# Mutations in a nanobody against a RelE/ParE family toxin

The target is a type II toxin-antitoxin system RelE/ParE family toxin from Gammaproteobacteria.

Target sequence: MRIYKSKWFTKWAEKEGLTDDALKAAVDEMEKGLIDADLGGHVYKKRAPIEGQGKSSGLRTILAFKVGNKAFFMYGFPKNARDNIDSKELKALKLMAKELLGYSNAQLKNALQSGSMVEVK

Starting nanobody, numbered sequentially along its chain: QLQLVESGGGLVQAGGSMRLSCAASGTIDFQAMGWHRQAPGKQRELVAYISPIITDYDDSVKGRFTISRDNTKNTVYLQMNSLKVEDTAVYYCAAPSPRRRSASSGKYAYWGQGTQVTVSS

Predicted starting complex, target first:
Amino acid sequence: MRIYKSKWFTKWAEKEGLTDDALKAAVDEMEKGLIDADLGGHVYKKRAPIEGQGKSSGLRTILAFKVGNKAFFMYGFPKNARDNIDSKELKALKLMAKELLGYSNAQLKNALQSGSMVEVK
Amino acid sequence: QLQLVESGGGLVQAGGSMRLSCAASGTIDFQAMGWHRQAPGKQRELVAYISPIITDYDDSVKGRFTISRDNTKNTVYLQMNSLKVEDTAVYYCAAPSPRRRSASSGKYAYWGQGTQVTVSS
């Protein structure tokens, strides 16, 4: 499984204490069908714990594009900051998912080299 | 309750520029925010939209208007260039409720009082 973070998500996850290990665990759960919502267009909502936090206040909602052996983490928020995303945002996420899922290996390499994406190892 | 206060409106000649500000009473880190306008005798229309995920513009202002945000100041901006008489309107900033149970609403719950922009020929 290849796991990628957007530049925005990388900065946000670092600030919030959402670790790469938590992202790997979230992907493993999603592969077992454990998701919080299927939003369509290969866009999934998943909750993940942050480092050193209690149960309910320590959860983050993360939005993942997942198909085959790839997962992209693009956006997220604390549970108490938003209940959901709006329809305009969801439409944009589905278009971004369609584009990213069509990336060749060369396009993905370019995104990593430019820093627009970061790979979770 | 999120409170929104617009500023920066006034009189400007056609071809000129103006920047509107929308100061929020609380964090906008995860908020979707919109600039709307209402010309005399017209319905209120979304002009520009910003969220952590996307920006979007009405076709009538693309290339001329730029929405931006400064999360450290809890402020959203609308930079308006190449202004036309048709841009004359009351401009409102608005935000959807972060506590909505459904993403399908798309409706804005919090509104500023508006700022008048008048473009003279």

Every structure and outcome here comes from computed predictions rather than measurements.

## Proline 98 to aspartate and alanine 103 to threonine

The starting nanobody is the first template, the best design so far. In its CDR3, Pro98 rests against target Arg82 and shares a backbone hydrogen bond with Asp83, while Ala103 touches target Asp86. Which way does affinity move with these two mutations?

Prediction: Downward. The candidate has no reliable modelled pose. A new negative charge near target Asp83 and Asp86 may be unwelcome, but the two mutations cannot be judged separately.

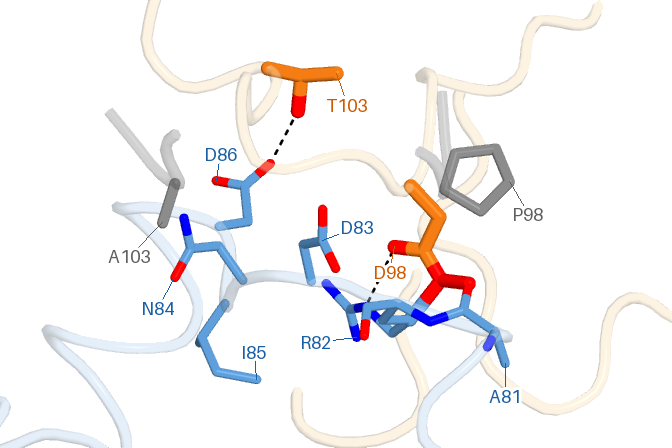
Proline 98 to aspartate and alanine 103 to threonine, with old side chains gray, new ones orange and target residues Ala81 through Asp86 blue. Throughout, dashed lines are the polar contacts of just the one model drawn; only those that persist from model to model count as bonds in the text.

## Serine 51 to isoleucine

Ser51 in CDR2 touches target Glu89 and hydrogen bonds to it. Is isoleucine here good or bad for binding?

Prediction: Bad, by a large margin. No dependable pose emerges. Isoleucine has no hydroxyl to offer the carboxylate, and its branched bulk probably crowds the site.

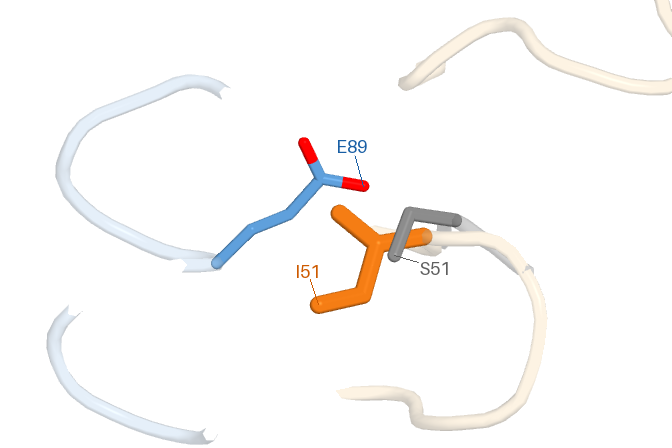
Serine 51 to isoleucine beside target Glu89, overlaid on the template's pose.

## Phenylalanine 30 to arginine

Phe30 in CDR1 lies against target Trp12, Phe77, Pro78, Ala81 and Arg82, with a backbone hydrogen bond to Arg82. What impact does arginine have on binding strength?

Prediction: Binding strength decreases sharply. The candidate cannot be placed with confidence. This largely nonpolar patch likely suits a charge poorly, especially a positive one beside target Arg82.

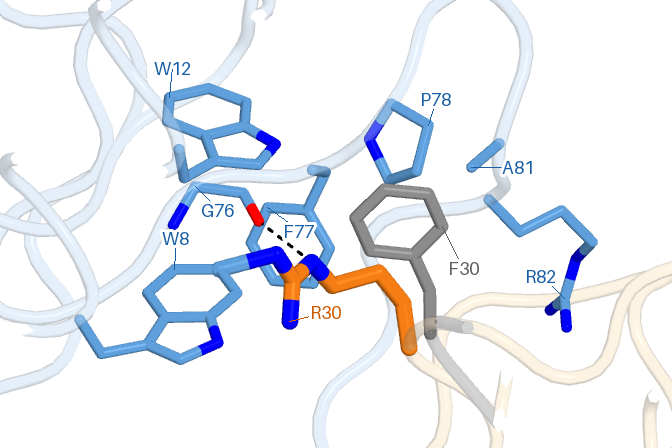
Phenylalanine 30 to arginine, with target Trp8, Trp12, Phe77, Pro78 and Arg82.

## Tyrosine 49 to aspartate and glycine 106 to threonine

Tyr49 in CDR2 hydrogen bonds to target Asp86 and contacts Asp86, Lys88 and Glu89. Gly106 in CDR3 only grazes target Ser87. Is this candidate expected to strengthen or weaken binding?

Prediction: It weakens binding, and the pose is uncertain. Trading an aromatic ring for a short acid near two target acids is a plausible cause, though the threonine may contribute.

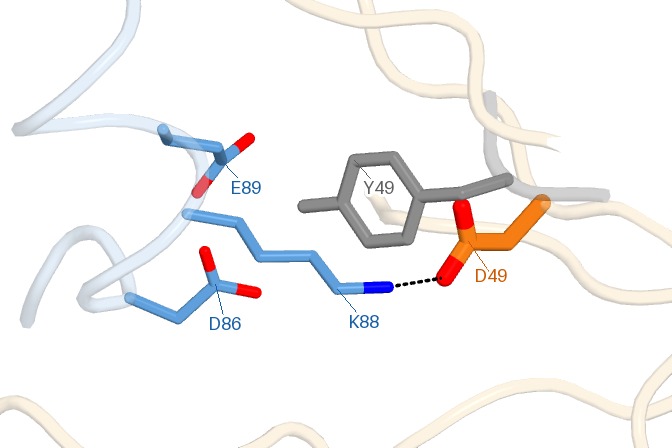
Tyrosine 49 to aspartate, with target Asp86, Lys88 and Glu89.

## Arginine 101 to lysine

Arg101 in CDR3 makes only glancing contact with target Asn84. In which direction does lysine move the affinity?

Prediction: Upward, and this candidate becomes the template. Lys101 keeps the positive charge and the same marginal contact, so the contacts do not explain the gain.

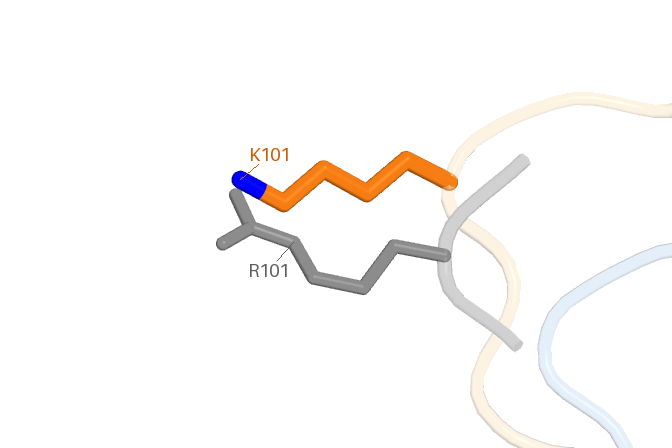
Arginine 101 to lysine, with no target residue close enough to be drawn.

## Tyrosine 49 to glutamate

In the new template, Tyr49 hydrogen bonds to target Asp86 and leans on Asp86 and Lys88. Is glutamate good or bad for binding?

Prediction: Bad. Glu49 forms a salt bridge with target Lys88 but brings its negative charge close to Asp86. Other contacts shift too: binder Lys107 gains a salt bridge to Asp86, while binder Arg99 loses its hydrogen bond to target Asn80. Repulsion and the missing tyrosine contacts probably outweigh the new salt bridges.

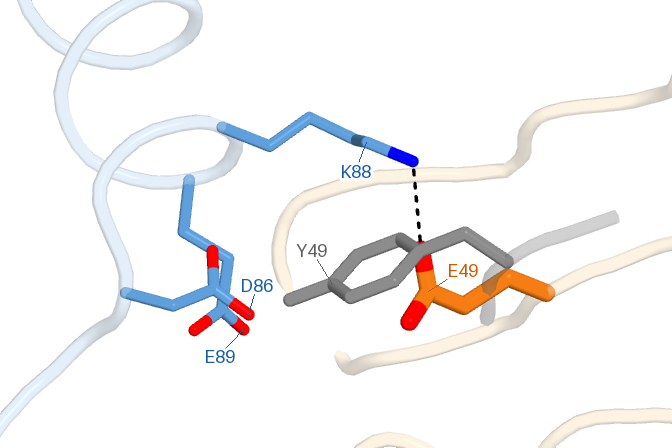
Tyrosine 49 to glutamate, with target Asp86, Lys88 and Glu89.

## Phenylalanine 30 to methionine and proline 98 to leucine

The template's Phe30 contacts target Phe77, Pro78, Ala81 and Arg82. Its Pro98 touches Arg82 and bonds to the backbone of Asp83. How does this pair of mutations affect binding strength?

Prediction: Binding strength increases, and both mutations join Lys101 in the template. Met30 keeps those contacts and the backbone hydrogen bond to Arg82. Leu98 keeps proline's interactions, reaches target Asp86 and adds a backbone hydrogen bond with Asn84. Binder Pro52 and Ile53 gain contact with target Trp8, although binder Arg99 loses a salt bridge and Ala103 loses contacts.

Leucine has the backbone NH that proline lacks, which may help it pair with the target loop, and flexible methionine may settle well into the nonpolar patch. Neither mutation can be credited alone.

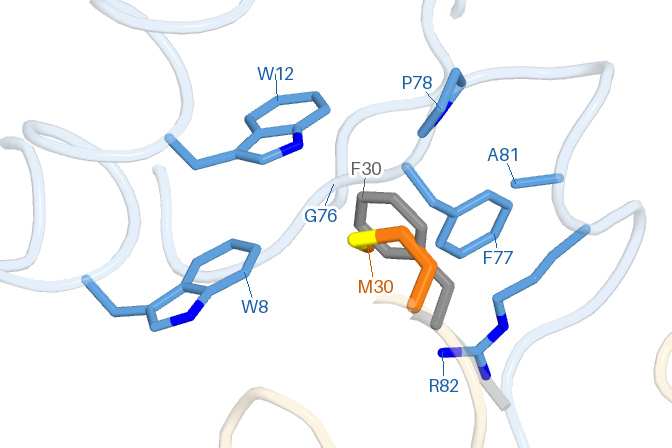
Phenylalanine 30 to methionine, with target Trp8, Phe77, Pro78, Ala81 and Arg82.

## Isoleucine 54 to valine

Ile54 in CDR2 sits against Lys88 and Ala92 on a target helix. Is the valine candidate expected to strengthen or weaken binding?

Prediction: It strengthens binding and becomes the template. Val54 touches target Glu89 instead. A branched side chain that is one carbon shorter may fit more comfortably against the helix.

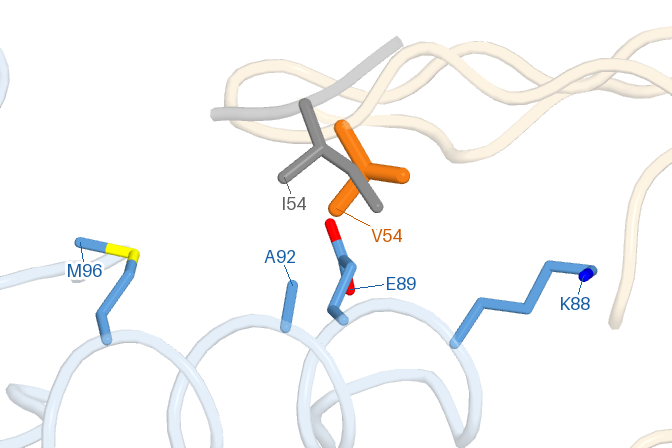
Isoleucine 54 to valine, with target Lys88, Glu89, Ala92 and Met96.

## Methionine 30 to glycine

The template's Met30 now nestles among target Trp8, Phe77, Pro78 and Ala81, with a backbone hydrogen bond to Arg82. Which way does affinity move with glycine?

Prediction: Downward. Only the backbone hydrogen bond survives, which suggests that covering the nonpolar patch with a side chain matters in its own right.

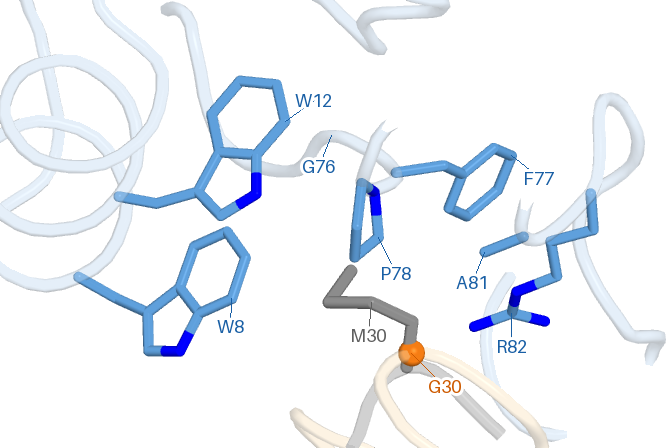
Methionine 30 to glycine, with target Trp8, Phe77, Pro78, Ala81 and Arg82.

## Tyrosine 49 to leucine

Binder Tyr49 still lies against target Asp86 and Lys88, hydrogen bonding to the former. Is leucine good or bad for binding?

Prediction: Very bad. No trustworthy pose is found. Leucine is uncharged yet still fares poorly, so this site probably depends on tyrosine's hydroxyl, its flat ring or both.

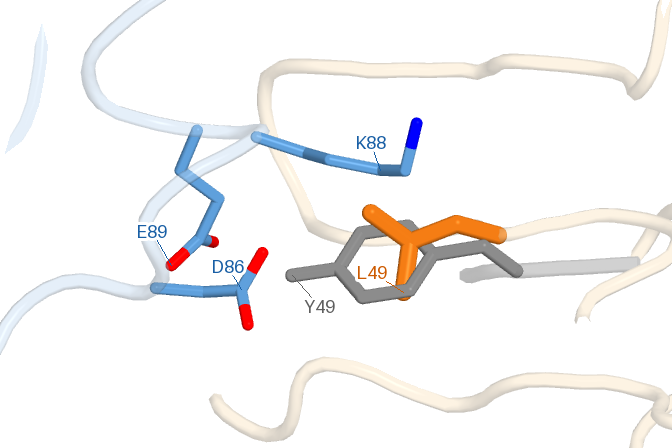
Tyrosine 49 to leucine, with target Asp86, Lys88 and Glu89.

## Tyrosine 49 to glutamate and arginine 99 to aspartate

Binder Tyr49 engages target Asp86 and Lys88, while Arg99 in CDR3 hydrogen bonds to the backbone of target Asn80 and Ala81. What do the two acids do to binding strength?

Prediction: Binding strength decreases greatly, and the pose is unresolved. Both mutations remove hydrogen bond donors and add negative charge near a target loop carrying Asp83 and Asp86, so each may contribute.

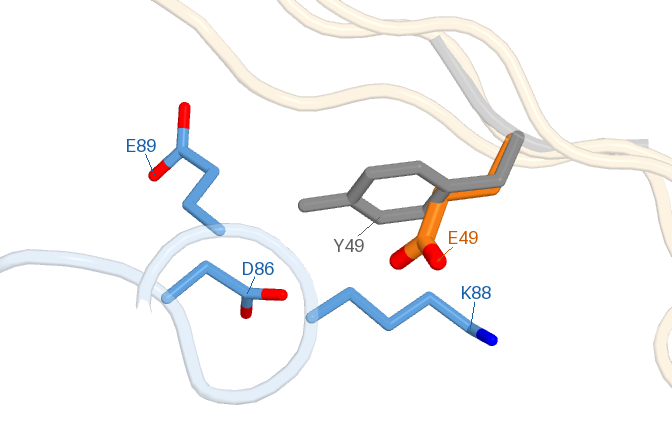
Tyrosine 49 to glutamate, overlaid on the template's pose, with target Asp86, Lys88 and Glu89.

## Serine 51 to tyrosine

Binder Ser51 sits against target Glu89 and hydrogen bonds to it. Is tyrosine expected to strengthen or weaken binding?

Prediction: It weakens binding severely. Tyr51 touches target Asp86, Lys88 and Glu89, but its hydrogen bond goes to Asp86. Binder Tyr49 loses its own bond to that residue, and framework Leu46 loses contact with target Lys88. As with isoleucine, the likely problem is a large residue where a small donor fits.

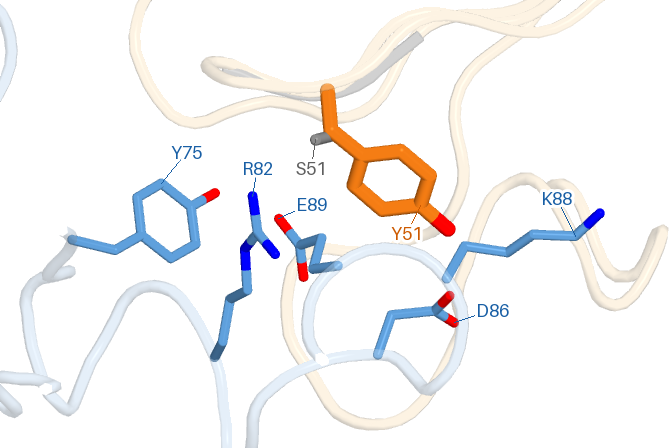
Serine 51 to tyrosine, with target Tyr75, Arg82, Asp86, Lys88 and Glu89.

## Arginine 99 to glutamate

Binder Arg99 donates hydrogen bonds to the target backbone at Asn80 and Ala81. In which direction does glutamate move the affinity?

Prediction: Downward. Glu99 merely brushes target Asp83. A carboxylate cannot donate to backbone carbonyls, so the lost bonds are the likely cause, perhaps along with repulsion from Asp83.

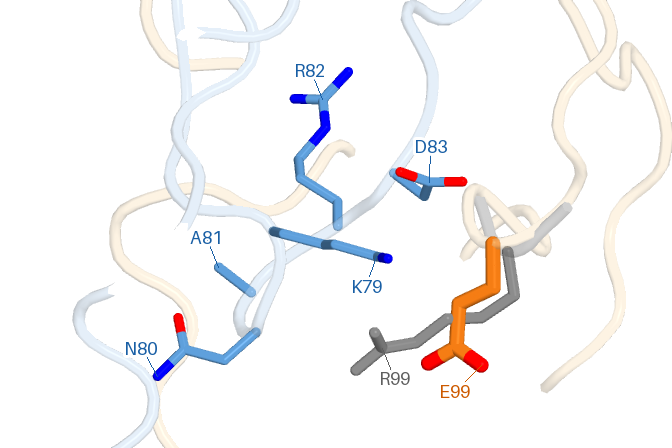
Arginine 99 to glutamate, with target residues Lys79 through Asp83.

## Isoleucine 53 to valine

Ile53 in CDR2 fits among target Trp8, Tyr75, Glu89 and Leu93. Is valine here good or bad for binding?

Prediction: Bad, and markedly so. Val53 keeps Tyr75 and Glu89 but no longer reaches Trp8 or Leu93. The same trimming that is favored at position 54 apparently leaves this hydrophobic pocket underfilled.

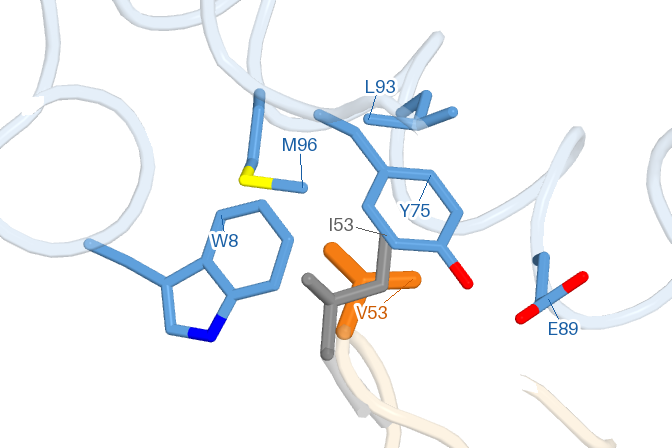
Isoleucine 53 to valine, with target Trp8, Tyr75, Glu89 and Leu93.

## Proline 52 to isoleucine

Pro52 in CDR2 rests against the target's aromatic Trp8 and Tyr75. What impact does isoleucine have on binding strength?

Prediction: Binding strength decreases steeply. Ile52 touches both residues, but neighboring binder Ile53 loses Trp8. Proline's rigid ring may hold the loop in a shape that positions its neighbor.

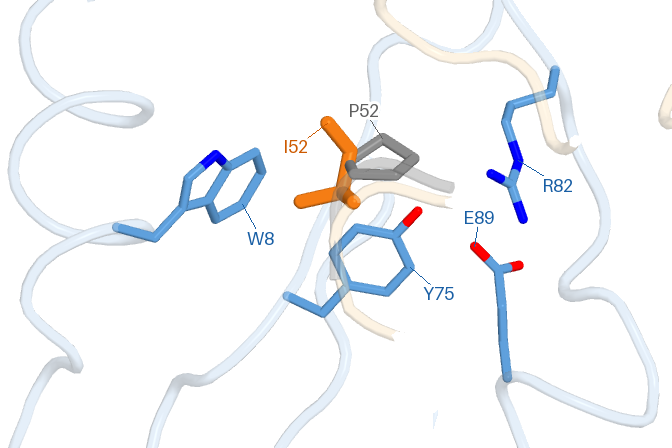
Proline 52 to isoleucine, with target Trp8, Tyr75, Arg82 and Glu89.

## Leucine 98 to lysine

Binder Leu98 contacts target Arg82 and Asp86 and shares backbone hydrogen bonds with Asp83 and Asn84. Is lysine expected to strengthen or weaken binding?

Prediction: It weakens binding. Lys98 touches target Ala81 instead and keeps only the Asp83 bond, while binder Met30 loses Ala81. Gains elsewhere, including a salt bridge from binder Arg100 to target Asp86, seem not to compensate. A charged side chain may sit less well than leucine between Arg82 and Asp86.

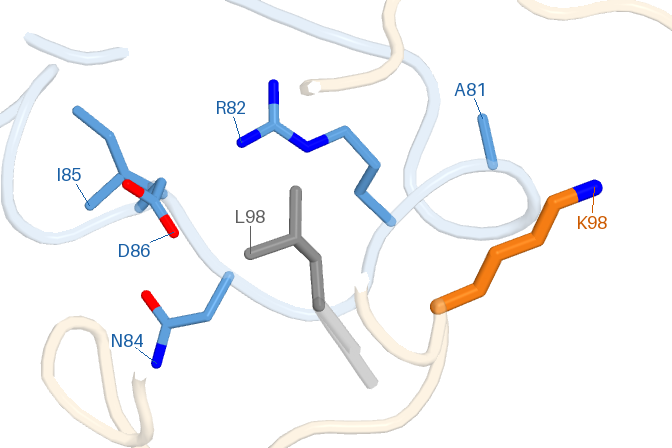
Leucine 98 to lysine, with target Ala81, Arg82, Asn84, Ile85 and Asp86.

## Which design comes out best?

The best design carries arginine 101 to lysine, phenylalanine 30 to methionine, proline 98 to leucine and isoleucine 54 to valine. Its predicted binding is far better than the starting nanobody's, and its interface is modelled with confidence.

Final sequence: QLQLVESGGGLVQAGGSMRLSCAASGTIDMQAMGWHRQAPGKQRELVAYISPIVTDYDDSVKGRFTISRDNTKNTVYLQMNSLKVEDTAVYYCAAPSLRRKSASSGKYAYWGQGTQVTVSS

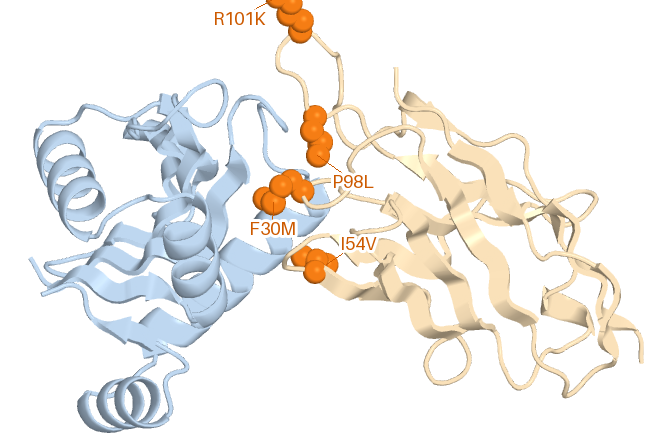
The whole final complex, with the target pale blue, the binder pale orange and side chains that differ from the start as orange spheres.

## What does this target want from a binder?

The predictions favor nonpolar cover for the target surface around Trp8, Tyr75, Phe77 and Leu93. On the binder, that means a sizeable hydrophobic residue such as methionine at 30, proline at 52 and the full reach of isoleucine at 53.

Around target Asp86, Lys88 and Glu89, they favor well-placed hydroxyls, with binder Tyr49 bonding to Asp86 and small Ser51 to Glu89. Valine is preferred over isoleucine at 54, and binder Asp56, left unchanged throughout, forms a salt bridge with Lys88.

Along the target loop from Asn80 to Asn84, they favor hydrogen bonds to the backbone, supplied by binder Leu98 and Arg99. Lysine is preferred over arginine at 101 for no evident structural reason.

The predictions disfavor acids at 49 or 99, leucine at 49, bulk at 51, isoleucine at 52, a shorter side chain at 53, arginine or glycine at 30, and lysine or possibly aspartate at 98.